Target, a bacterial calcium-binding protein: MQAVLVDVEPDDEIAAFETWSEHLKKVLSFPFNAKVAEFQETGPLRTDEQVTLEGITSVEDLYGILVKVKHERRGYDFPLCDLEATDSKSPNYGFLRNYVVWFANR

Starting antibody Fv, with heavy (HC) and light (LC) chains each numbered sequentially: VH: EVQLQQSGAELVRAGSSVKMSCKASGYTSTRYYINWVKQRPGQGLEWIGYIDLDRGRTKYNEKFKGKTTLTVDKSSSTAYMQLRSLTSEDSAVYFCARGMAPVPTGGLDYWGQGTTLTVSS VL: DIQMTQTTSSLSASLGDRVTISCRASQDIDDKLNWYQQKPDGTVSLLIYYSDELYSGVPSRFSGSGSGTDYSLTISNLEQEDIATYFCQQSESSPATFGGGTKLEIK

All structures and binding effects described here are computed, not measured.

What happens on changing LC tyrosine 49 to leucine?

Prediction: The candidate is inferior by the score to the starting sequence, which remains the working design. This framework tyrosine rests against target Gly43 and Pro44, whereas leucine makes no lasting contact. A broad ring probably reaches this loop better than a shorter, branched side chain.

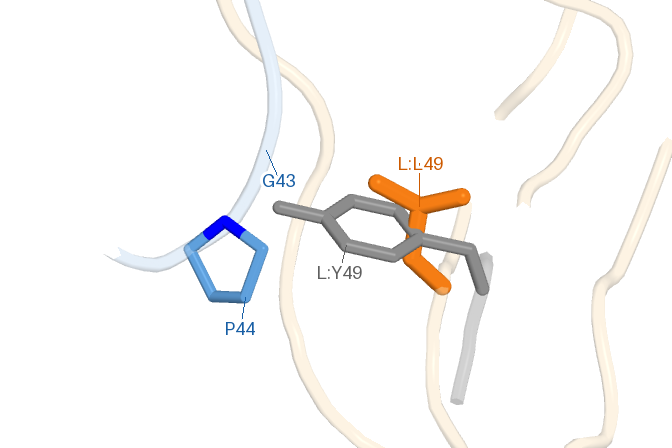
LC tyrosine 49 to leucine, with the old side chain gray, the new one orange and target Gly43 and Pro44 blue. These views use one predicted model apiece and draw its polar contacts as dashes; the discussion ignores those that don't recur across predictions.

How does HC aspartate 52 to glutamate fare alongside LC tyrosine 49 to arginine?

Prediction: The pair comes out far behind. In the working design, HC Asp52 in CDR-H2 lies against target Leu62, and LC Tyr49 against target Gly43 and Pro44. The candidate cannot be placed reliably on the target, so its contacts are unknown and neither edit can be singled out.

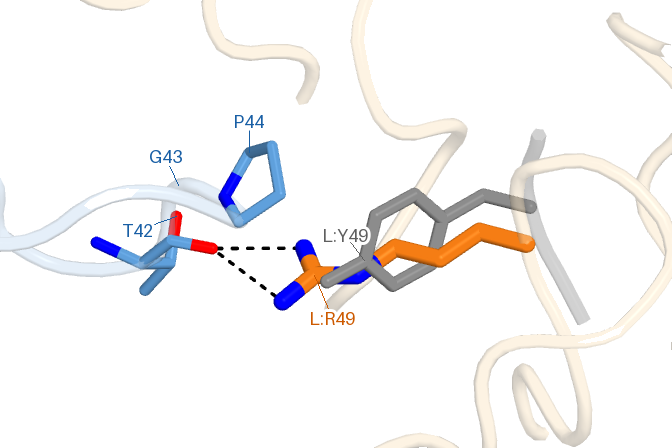
LC tyrosine 49 to arginine, with target Thr42, Gly43 and Pro44.

What follows from HC tyrosine 32 to leucine, in CDR-H1?

Prediction: Computed affinity decreases. The tyrosine hydrogen-bonds to target Glu41, while leucine has no polar group to offer and only grazes target Leu62. Losing that bond is a plausible cause, although neighboring contacts also shift, with HC Pro102 leaving target Pro79.

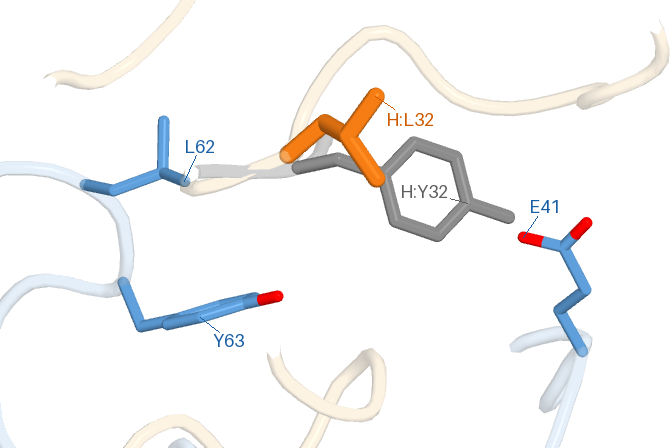
HC tyrosine 32 to leucine, with target Glu41, Leu62 and Tyr63.

What does LC glutamate 53 to histidine do in CDR-L2?

Prediction: This candidate comes out ahead and becomes the working design. Glutamate forms a salt bridge with target Arg74 and a hydrogen bond with target Tyr76. Histidine gives up the bridge, keeps the hydrogen bond and settles against target Pro44 and Tyr76, while LC Tyr49 loses its Pro44 contact. Ring packing may be worth more here than another charge pair, since LC Asp31 and Asp52 already engage that arginine.

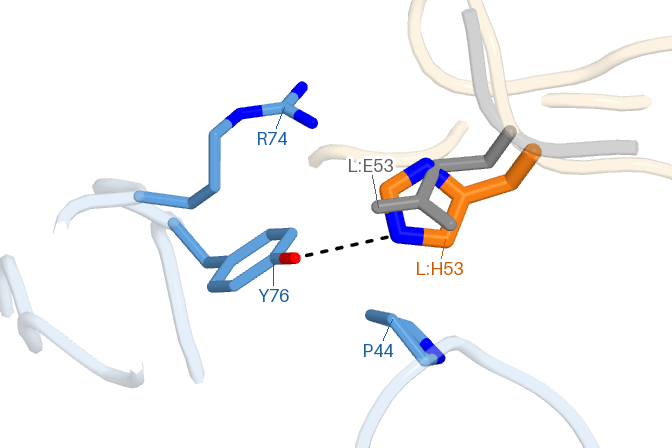
LC glutamate 53 to histidine, with target Pro44, Arg74 and Tyr76.

In the same loop, what is the effect of LC tyrosine 55 to histidine?

Prediction: By the score, the result is inferior. Neither side chain holds a steady contact with the target. Elsewhere, LC Tyr49 regains target Pro44 and HC Tyr33 loses its hydrogen bond to target Glu60. The effect may be indirect, as local contacts do not explain it.

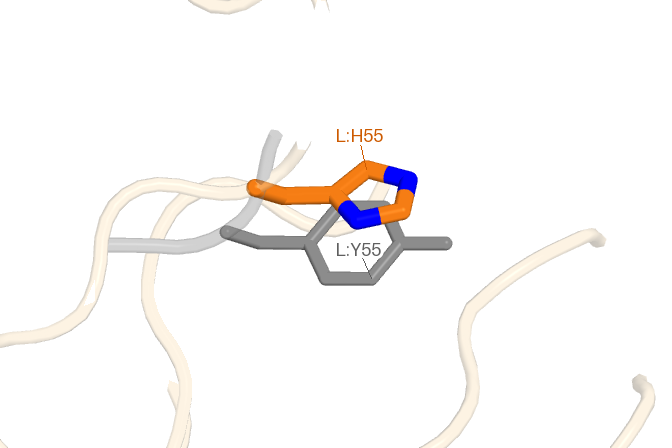
LC tyrosine 55 to histidine, with no target residue near enough to draw.

How does the design respond to LC serine 94 to tyrosine, in CDR-L3?

Prediction: Modelled affinity increases, and the edit is kept. Serine has no stable partner on the target, but tyrosine hydrogen-bonds to target Glu60, presumably because it carries its hydroxyl much farther out. A second hydrogen bond appears between HC Tyr50 and target Asp61, on the same acidic stretch.

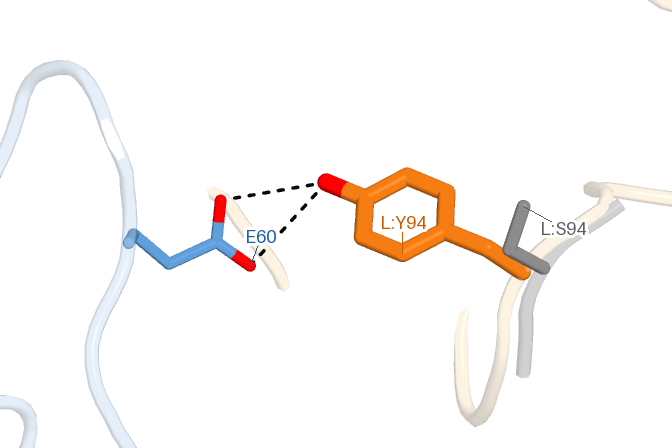
LC serine 94 to tyrosine, with target Glu60.

What about HC tyrosine 50 to tryptophan, in CDR-H2?

Prediction: Tryptophan comes out behind. The tyrosine's hydrogen bond to target Asp61 gives way to glancing contact with Glu60 and Asp61, and HC Arg57 loses its bond to the Asp61 backbone. The bulkier ring apparently cannot put a donor where the hydroxyl sits.

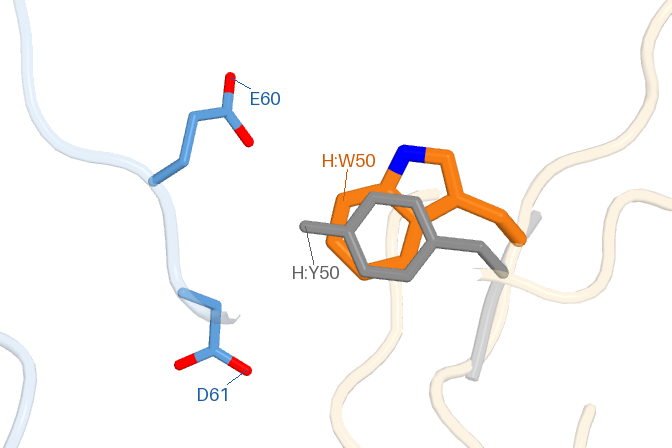
HC tyrosine 50 to tryptophan, with target Glu60 and Asp61.

Where does HC threonine 105 to tyrosine, in CDR-H3, leave the design?

Prediction: It is inferior by the score. Threonine fits against target Asp77, which tyrosine hardly reaches, and the bond from HC Arg57 to the target Asp61 backbone again disappears. A compact side chain seems to suit this spot better.

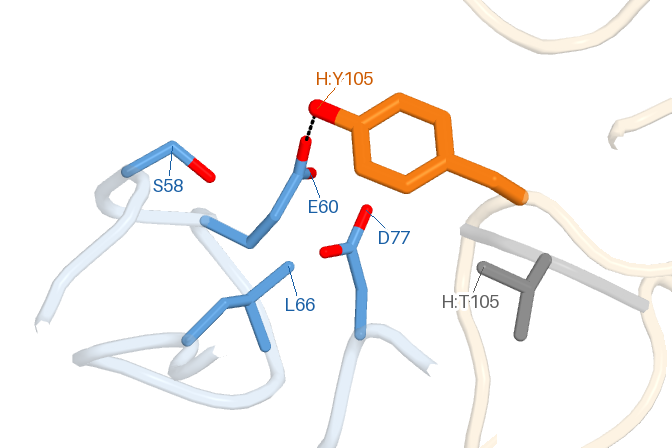
HC threonine 105 to tyrosine, with target Ser58, Glu60, Leu66 and Asp77.

What comes of LC aspartate 52 to glutamate, in CDR-L2?

Prediction: Expected affinity is essentially unchanged, and the working design keeps aspartate. Both acids form a salt bridge with target Arg74, and the longer glutamate also lies against it. However, hydrogen bonds from the LC Tyr50 backbone to that arginine and from HC Tyr32 to target Glu41 are lost, so gains and losses may cancel.

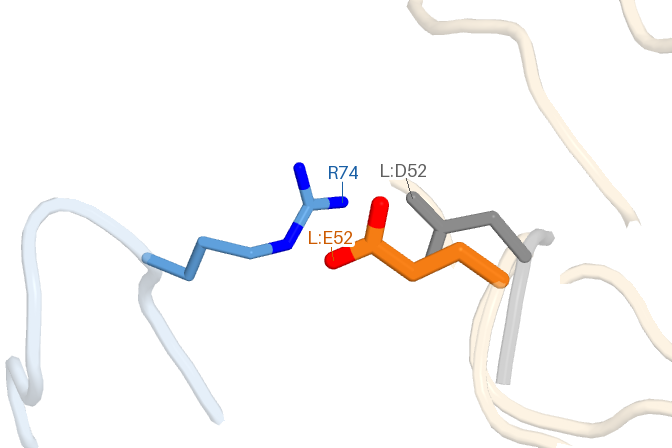
LC aspartate 52 to glutamate, with target Arg74.

How does HC arginine 31 to leucine, in CDR-H1, compare?

Prediction: Computed affinity decreases sharply. Leucine preserves both the backbone hydrogen bond and the packing with target Tyr63, and adds contact with target Leu62. It cannot replace the arginine's salt bridge to target Asp82, which suggests that this charge pair matters much more than extra nonpolar contact.

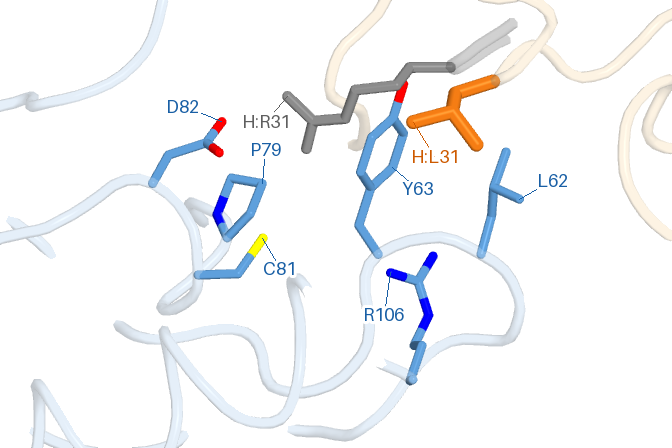
HC arginine 31 to leucine, with target residues including Leu62, Tyr63 and Asp82.

What if HC proline 104 to aspartate is combined with LC histidine 53 to arginine?

Prediction: This candidate is far inferior by the score. In CDR-H3, HC residue 104 trades nonpolar contact with target Leu66 for contact with target Asp77, setting acid against acid. LC Arg53 still hydrogen-bonds to target Tyr76, but loses the histidine's packing and brings positive charge near target Arg74. Two hydrogen bonds to target Asp61 also vanish. Repulsion could contribute at either site, but the edits are not separated.

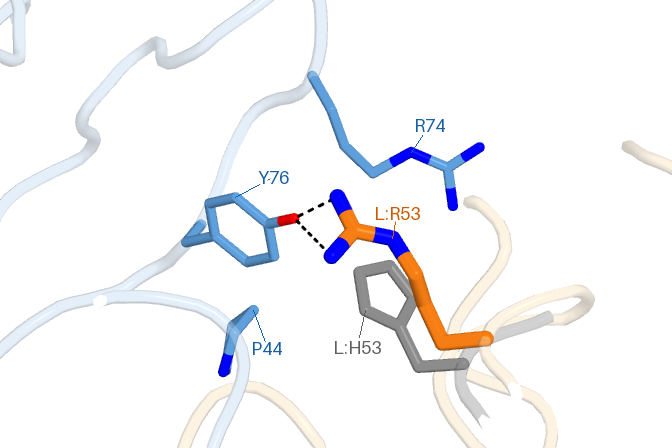
LC histidine 53 to arginine, with target Pro44, Arg74 and Tyr76.

What results from HC tyrosine 32 to phenylalanine together with HC tyrosine 33 to isoleucine?

Prediction: Together they come out behind. Lacking a hydroxyl, HC Phe32 loses the bond to target Glu41. HC Ile33 still touches target Leu62, but gives up packing with Tyr63 and hydrogen bonds to Glu60 and the backbone of Asp61 and Leu62. Stripping polar groups from CDR-H1 is a likely cause, though each edit's share is unknown.

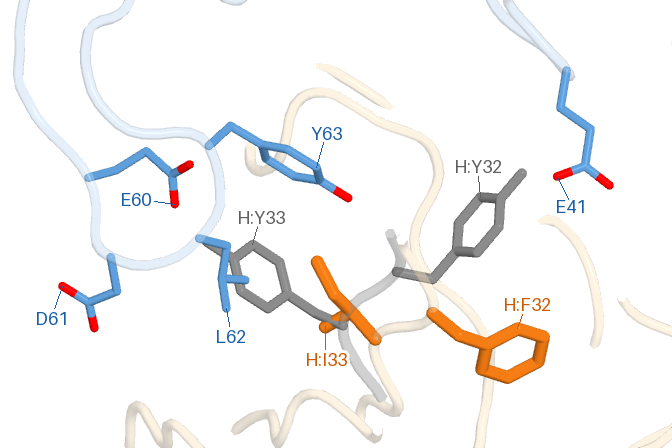
HC tyrosine 32 to phenylalanine and tyrosine 33 to isoleucine, with target Glu41 and Glu60 through Tyr63.

How do LC serine 51 to histidine and LC tyrosine 55 to glutamate fare jointly?

Prediction: Modelled affinity decreases. Either residue at LC position 51 only brushes target Arg74, and LC position 55 loses a faint contact with target Thr42. The clearer changes are nearby, where target Arg74 loses its salt bridge to LC Asp31 and its bond to the LC Tyr50 backbone. One or both edits may disturb that network.

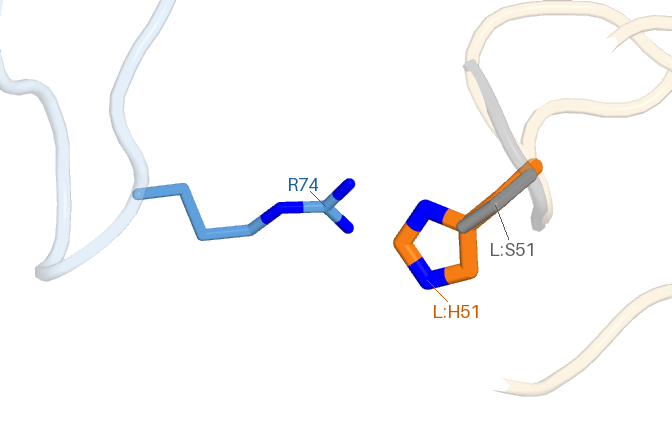
LC serine 51 to histidine, with target Arg74.

What is the outcome of HC tyrosine 32 to histidine plus HC valine 103 to phenylalanine?

Prediction: The candidate is superior by the score, and both edits enter the working design. HC His32 retains the hydrogen bond to target Glu41 and also packs against it. In CDR-H3, valine touches target Tyr63, whereas phenylalanine spreads across target Gly43, Pro44 and Tyr76, and HC Pro102 picks up Tyr63. Broader packing with the polar bond intact may explain the gain, which belongs to the pair.

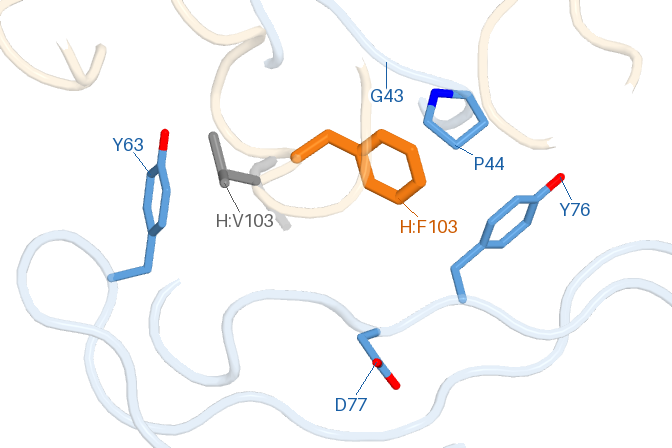
HC valine 103 to phenylalanine, with target residues including Gly43, Pro44, Tyr63 and Tyr76.

What happens with HC phenylalanine 103 to leucine?

Prediction: Leucine comes out behind, so phenylalanine stays. Contact with target Tyr76 survives, but this position no longer covers target Gly43 and Pro44, and HC Arg55 loses a bond to the backbone of target Arg106. The aromatic ring appears to span a surface that leucine cannot.

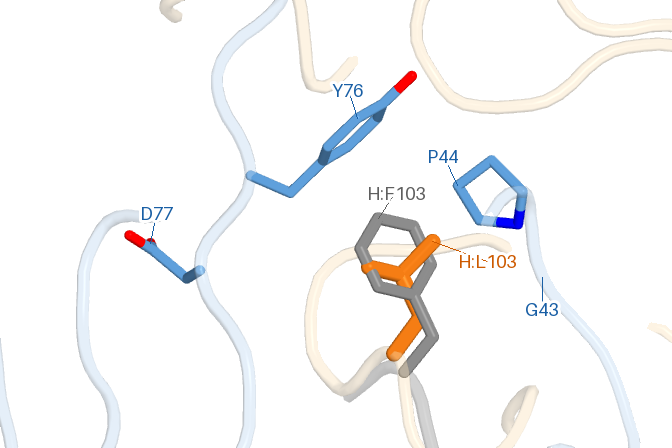
HC phenylalanine 103 to leucine, with target Gly43, Pro44, Tyr76 and Asp77.

The best design overall carries LC glutamate 53 to histidine, LC serine 94 to tyrosine, HC tyrosine 32 to histidine and HC valine 103 to phenylalanine. It comes out far ahead of the start in the prediction, with a confidently modelled interface.

Final sequence: VH: EVQLQQSGAELVRAGSSVKMSCKASGYTSTRHYINWVKQRPGQGLEWIGYIDLDRGRTKYNEKFKGKTTLTVDKSSSTAYMQLRSLTSEDSAVYFCARGMAPFPTGGLDYWGQGTTLTVSS VL: DIQMTQTTSSLSASLGDRVTISCRASQDIDDKLNWYQQKPDGTVSLLIYYSDHLYSGVPSRFSGSGSGTDYSLTISNLEQEDIATYFCQQSESYPATFGGGTKLEIK

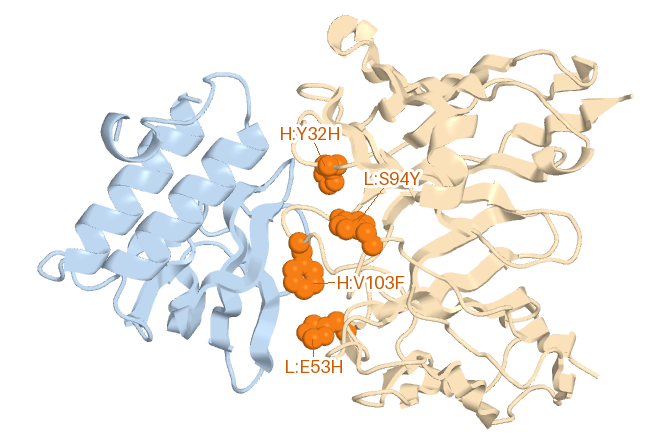
The final complex, with the target pale blue, the binder pale orange and side chains that differ from the start as orange spheres.

Against this target, the predictions favor positive charges and hydrogen-bond donors facing the acidic residues. The clearest case is HC Arg31 with target Asp82. Tyrosines at HC 33, HC 50 and LC 94 serve target Glu60 and Asp61, and a polar ring at HC 32, histidine or tyrosine, serves target Glu41. Salt bridges from HC Arg55 and Arg57 to target Glu13, and from HC Arg98 to target Glu41, are modelled but untested by edits. Target Arg74 pairs with acids at LC 31 and LC 52, and either acid does about equally well at the latter.

Around target Gly43, Pro44 and Tyr76, the predictions favor rings: HC Phe103, LC Tyr49 and LC His53. They disfavor leucine at HC 31, HC 32, HC 103 and LC 49, extra bulk at HC 50 and HC 105, and replacing LC Tyr55 despite its scant contact. On weaker evidence from paired edits, they also favor keeping HC Pro104 against target Leu66 and avoiding new like charges beside target Arg74 and Asp77.